# Sequence changes in a minibinder against pallidipin

Pallidipin is a salivary protein of blood-feeding triatomine bugs. The site studied here consists mostly of strands and their adjoining loops, with aromatic and aliphatic side chains set among polar ones.

Target sequence: MKVIIAATLLGILMHAFAEECELMPPGDNFDLEKYFSIPHVYVTHSRNGPKEQVCREYKTTKNSDGTTTTLVTSDYKTGGKPYHSELKCTNTPKSGVKGQFSVECEVPNGNGGKKKIHVETSVIATDYKNYALLQSCTKTESGIADDVLLLQTKKEGVDPGVTSVLKSVNWSLDDWFSRSKVNCDNMK

Starting binder, a helical design of 64 residues: MSKFTPEMMRELDEFLEKHGMTPKEAFLKLEFDPGFDDYLAKYMSKEERKRIKRNIVMFFLFLI

All structures, and the effect of every change, were inferred from computational predictions rather than measured. Each round was built on the running best and compared with it.

## Round 1: K3N/F4W/I64M

Predicted affinity fell with K3N/F4W/I64M. Binder N3 hydrogen-bonded to target N48 in place of the R47 and D175 backbones, while binder W4 kept the phenylalanine's contacts. Binder M64 lost the isoleucine's hydrophobic contact with target L87 and C105, and helix 1 lost contacts with target T78 and G79. No single change could be blamed.

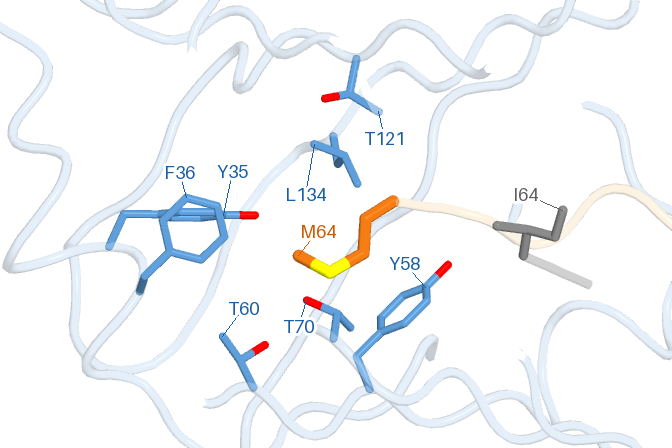
I64M, with the old binder laid onto the new pose, showing the old side chain in gray, the new in orange and target residues, including Y58, T60 and T121, in blue. Each close-up shows one of several predicted models, with close polar atoms joined by dashes; the text counts only contacts that most of the models share.

## Round 2: F32E

F32E caused a large decrease in predicted affinity. Binder F32, in helix 2, had rested against target K115, and the variant could not be placed reliably. Glutamate could in principle pair with lysine, so the contacts left the loss unexplained.

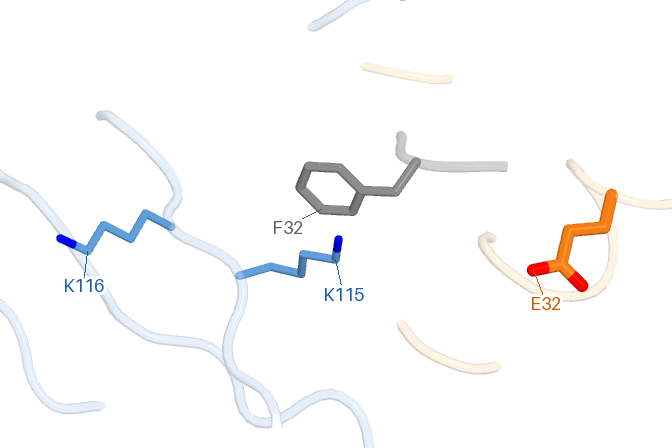
F32E near target K115 and K116, with the variant laid onto the earlier pose.

## Round 3: F59I

With F59I, predicted affinity fell sharply. Binder F59, in helix 4, had sat among target P50, E52, Y76 and T78, and no dependable complex emerged without it. Isoleucine is hydrophobic too, but probably could not replace a flat ring against proline and tyrosine.

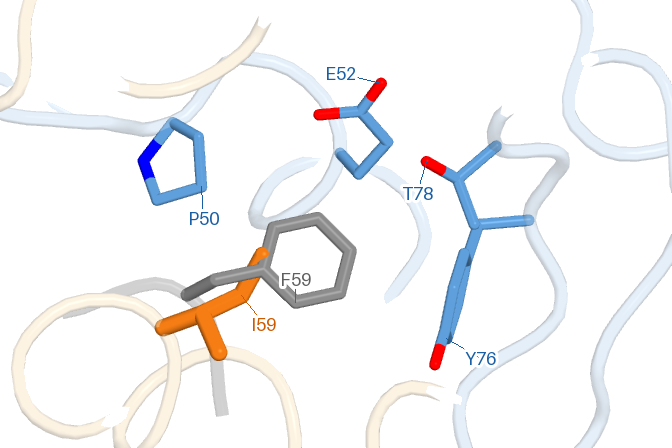
F59I with target P50, E52, Y76 and T78.

## Round 4: F59V

F59V also decreased predicted affinity greatly, leaving the binder's placement uncertain. Valine is smaller still, with less reach toward target P50 and Y76. Both results suggested that this position needed size or aromatic shape as well as hydrophobicity.

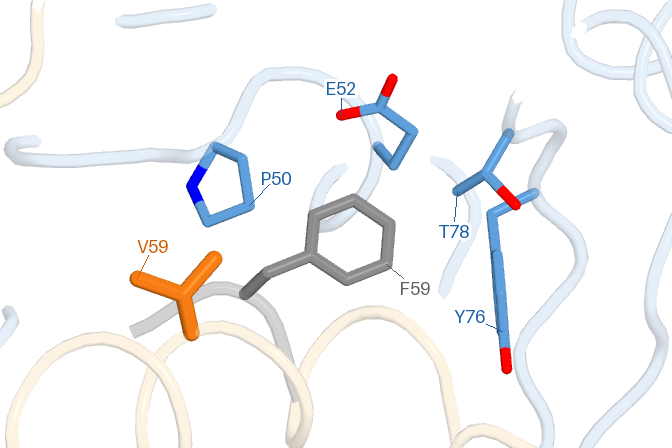
F59V overlaid on the earlier pose, beside target P50, E52, Y76 and T78.

## Round 5: F4D/L28P/L61T

After F4D/L28P/L61T, predicted affinity fell steeply, and no trustworthy arrangement remained. Binder F4 had lain against target G49 and P50, binder L28 against target N109 and K115, and binder L61 against target I117 and T138. Lost nonpolar surface or a proline disrupting helix 2 could each have contributed.

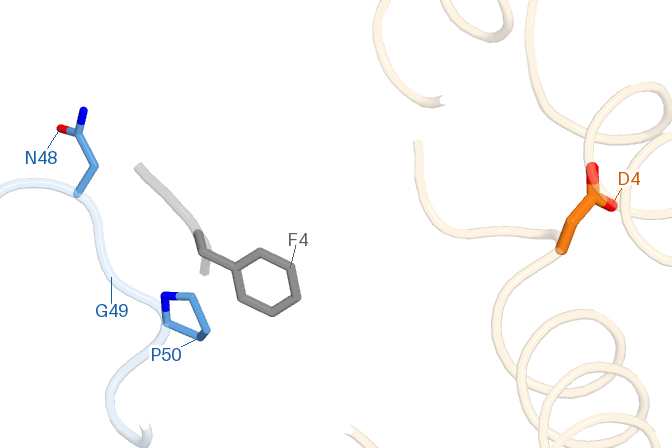
F4D overlaid on the earlier pose, near target N48, G49 and P50.

## Round 6: D13H

Predicted affinity decreased with D13H. Binder D13, in helix 1, had touched target T78 and hydrogen-bonded to the G79 backbone. Histidine only grazed T78, and binder P23 lost contact with target Y76 and T78. The compact carboxylate, a good acceptor for a backbone amide, may have anchored this edge.

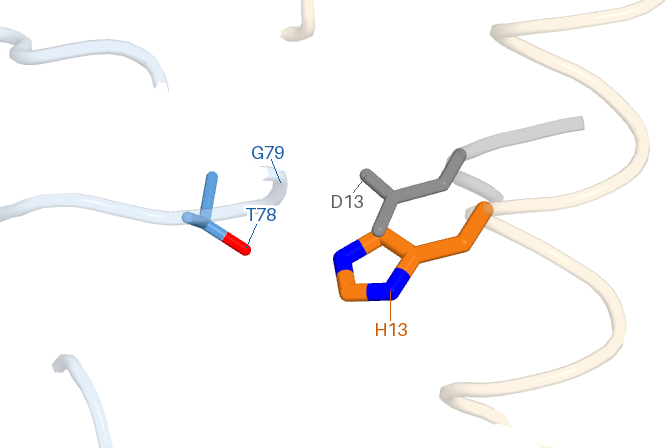
D13H beside target T78 and G79.

## Round 7: S2K

S2K brought a large fall in predicted affinity, with no reliable binding geometry. Binder S2, in the N-terminal loop, had only brushed target N48, so its contacts did not explain the result.

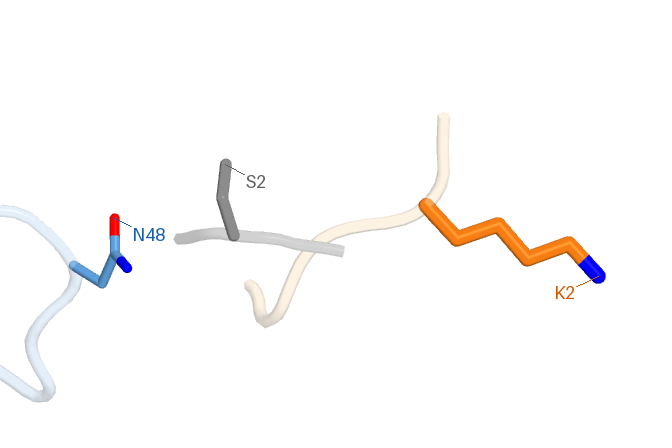
S2K overlaid on the earlier pose, near target N48.

## Round 8: L30V

Predicted affinity rose with L30V, which became the running best. Binder L30, in helix 2, had pressed against target S142, whereas valine just skimmed target E141. A shorter side chain may have fitted more easily beside this polar turn, although no substantial new contact accounted for the gain.

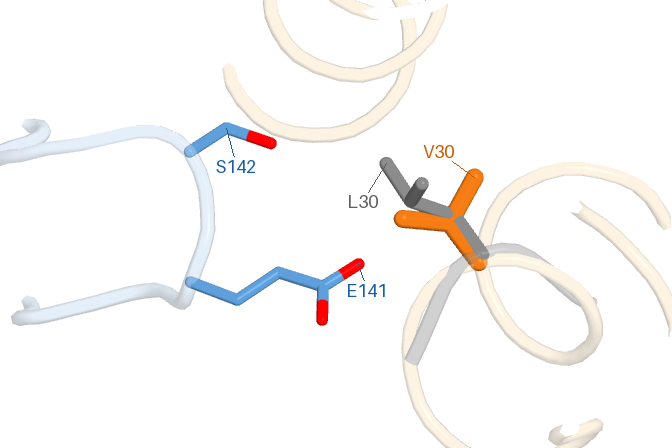
L30V beside target E141 and S142.

## Round 9: S2K

S2K, now added to L30V, left predicted affinity about level and was not kept. Lysine, like serine, made only glancing contact with target N48. The contrast with round 7 cautioned against reading that loss as a general intolerance of lysine here.

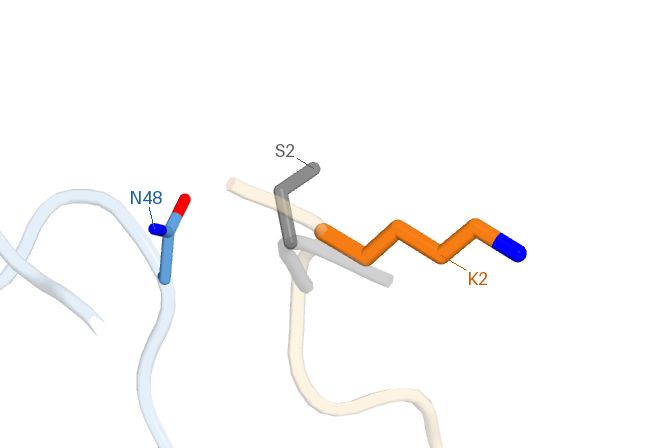
S2K beside target N48.

## Round 10: D13M

With D13M, predicted affinity fell. Methionine lay against target T78 but gave up the hydrogen bond to the G79 backbone. Binder P23, K24 and F59 also lost contact with target Y76, V107 and T78, respectively. Nonpolar contact apparently did not compensate for the polar anchor.

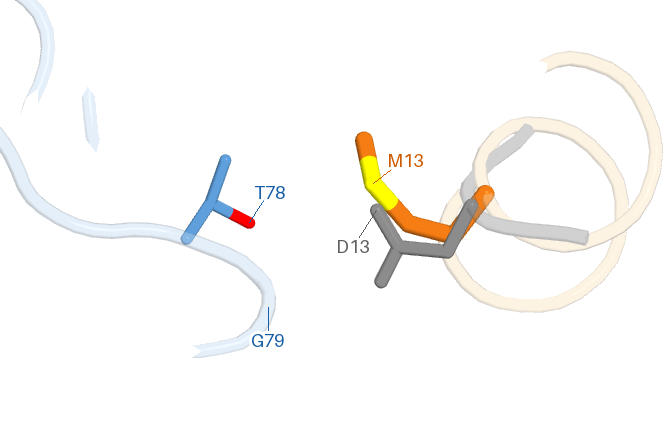
D13M beside target T78 and G79.

## Round 11: L28I

L28I decreased predicted affinity. In helix 2, isoleucine still reached target N109 but no longer K115, and binder K24 lost its hold on target V107 and P108. Gains elsewhere, including a salt bridge from binder E31 to target K115, were not enough. Branching close to the backbone may have altered how the helix sat.

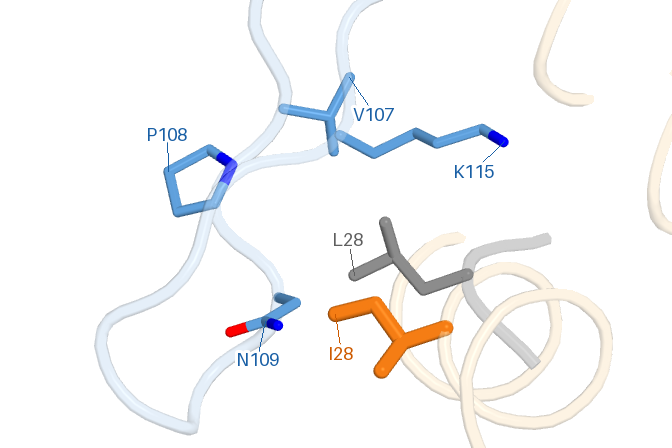
L28I with target V107, P108, N109 and K115.

## Round 12: S2K/T22S/L28R

Predicted affinity fell heavily with S2K/T22S/L28R, and the complex became uncertain. Binder T22 had contacted target Y83, and serine removed its methyl group. Arginine at binder position 28 would have put a positive charge near target K115. S2K alone had been neutral on this background, which cast suspicion on the other changes without separating them.

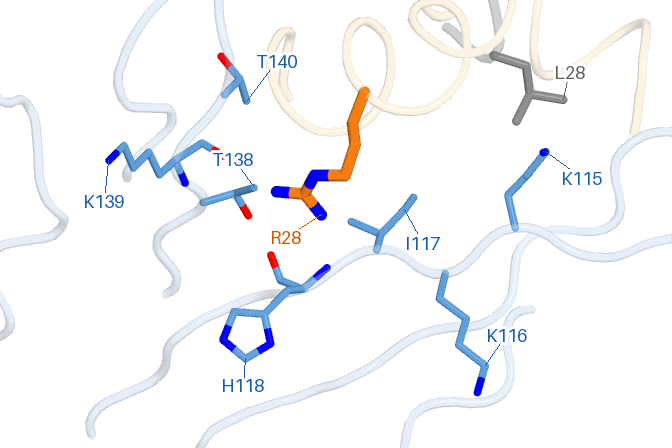
L28R overlaid on the earlier pose, near target K115, I117, T138 and T140.

## Round 13: D13T

D13T led to a decrease in predicted affinity. Threonine touched target T78 but, despite its hydroxyl, did not keep the bond to the G79 backbone. Helix 4 gained contacts around target S142, while binder F59 parted from target T78. Histidine, methionine and threonine had all lost the same bond, supporting its importance.

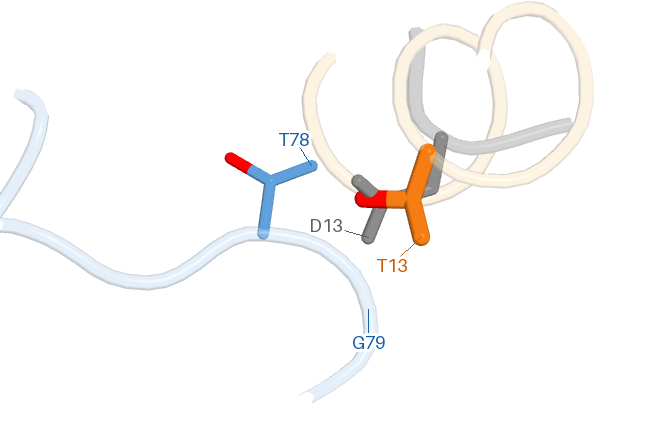
D13T beside target T78 and G79.

## Round 14: K3H/F27M/E31W

With K3H/F27M/E31W, predicted affinity decreased sharply, and the binder had no well-defined placement. Binder K3 had bonded to the backbones of target R47 and D175, binder F27 had leaned on target I117, and binder E31 had grazed target T140. Losing the F27 ring or adding a bulky tryptophan might have disturbed helix 2, but neither was tested alone.

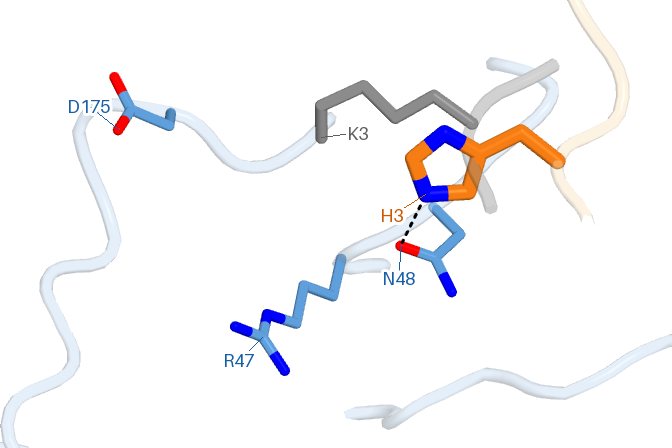
K3H with target R47, N48 and D175.

## Round 15: K3Y/F32E/L63Q

K3Y/F32E/L63Q increased predicted affinity, and all three changes joined L30V in the running best. The binder shifted on the target. Binder Y3 formed a backbone hydrogen bond with target N48, replacing the lysine's bonds to R47 and D175. Binder Q63 lay against target Y76, whereas the leucine's backbone had bonded to target R56.

Binder E32 hydrogen-bonded to target N109, and target K115, formerly against F32, formed a salt bridge with binder E31. Since F32E alone had been very costly in round 2, its effect seemed to depend on the surrounding sequence and pose. Credit belonged to the combination.

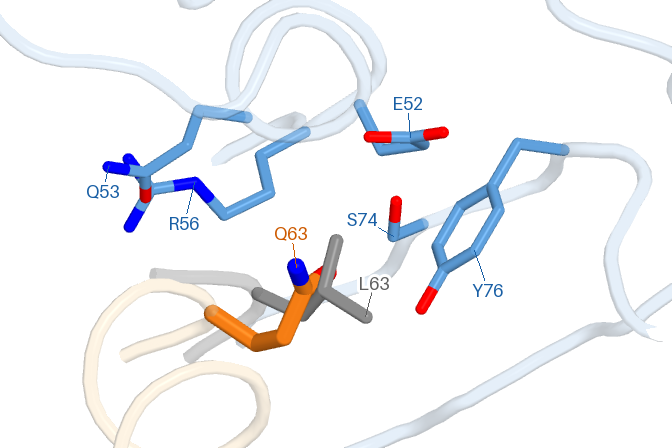
L63Q with target E52, Q53, R56, S74 and Y76.

## Round 16: D13L/L16D/F27V

A steep fall in predicted affinity followed D13L/L16D/F27V, with no credible complex. Binder D13 had hydrogen-bonded to target T78 and G79, which a leucine side chain cannot do, and binder L16 had lightly touched the same residues. Valine at binder position 27 offered less surface to target I117. Any of these changes could have contributed.

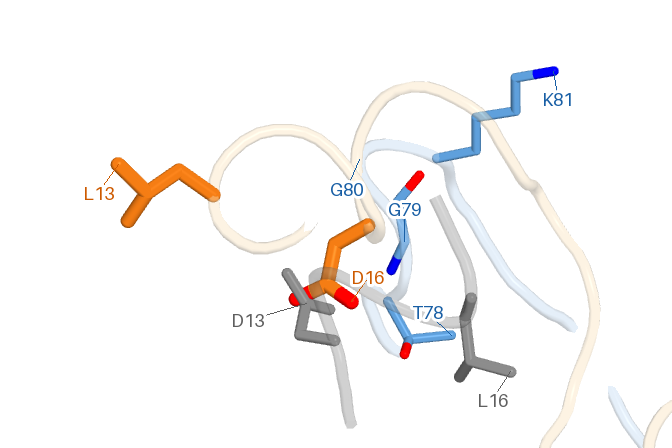
D13L and L16D overlaid on the earlier pose, near target T78, G79, G80 and K81.

## Round 17: S2F

With S2F, predicted affinity rose, and the change was kept. Serine had by then been resting on target F177, while phenylalanine made only marginal contact with target I144. The benefit may have been indirect: binder R54 and M58 gained contact with target S142, and the backbone of binder Q63 bonded to target Q53, although binder F59 lost target E52.

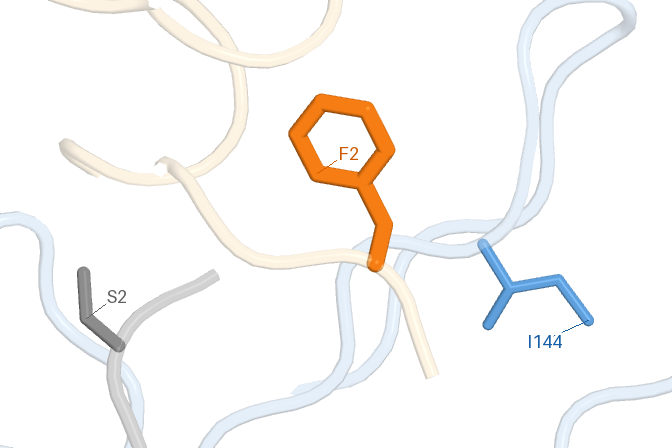
S2F near target I144, with the old binder laid onto the new pose.

## The resulting design

The best design overall carried S2F/K3Y/L30V/F32E/L63Q. Its predicted affinity was far above that of the start, and its interface was modelled with confidence.

Final sequence: MFYFTPEMMRELDEFLEKHGMTPKEAFLKVEEDPGFDDYLAKYMSKEERKRIKRNIVMFFLFQI

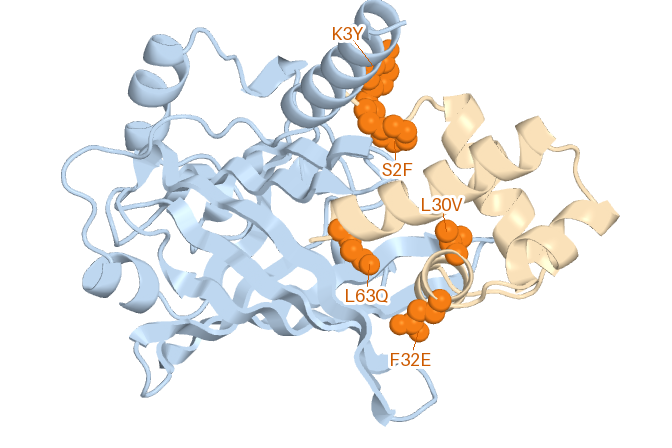
The whole final complex, with the target in pale blue, the binder in pale orange and side chains that differ from the start as orange spheres.

## What pallidipin wants from a binder

The predictions favored a largely hydrophobic C-terminal segment. The clearest preference was for an aromatic ring at binder position 59, against target P50 and Y76. Binder F60, L61 and I64 together covered target L87, V107 and I117, and binder F62 met target P50 and A145, though none of these was tested alone. Helix 2 extended that surface, with binder F27 on target I117, leucine preferred to isoleucine at position 28, and valine to leucine at 30.

Around this core, the predictions favored specific polar partners, above all binder D13 for the backbone of target G79. Binder E31 paired with target K115, binder E32 with target N109, and binder Q63 with target Y76 and S85, although E32 and Q63 were supported only together with binder Y3. Phenylalanine was favored at binder position 2, without a clear contact to explain it.

The predictions argued against small branched side chains at binder position 59, replacing D13, and introducing E32 on its own. They also disfavored combinations that removed binder F27 or put proline or arginine at position 28.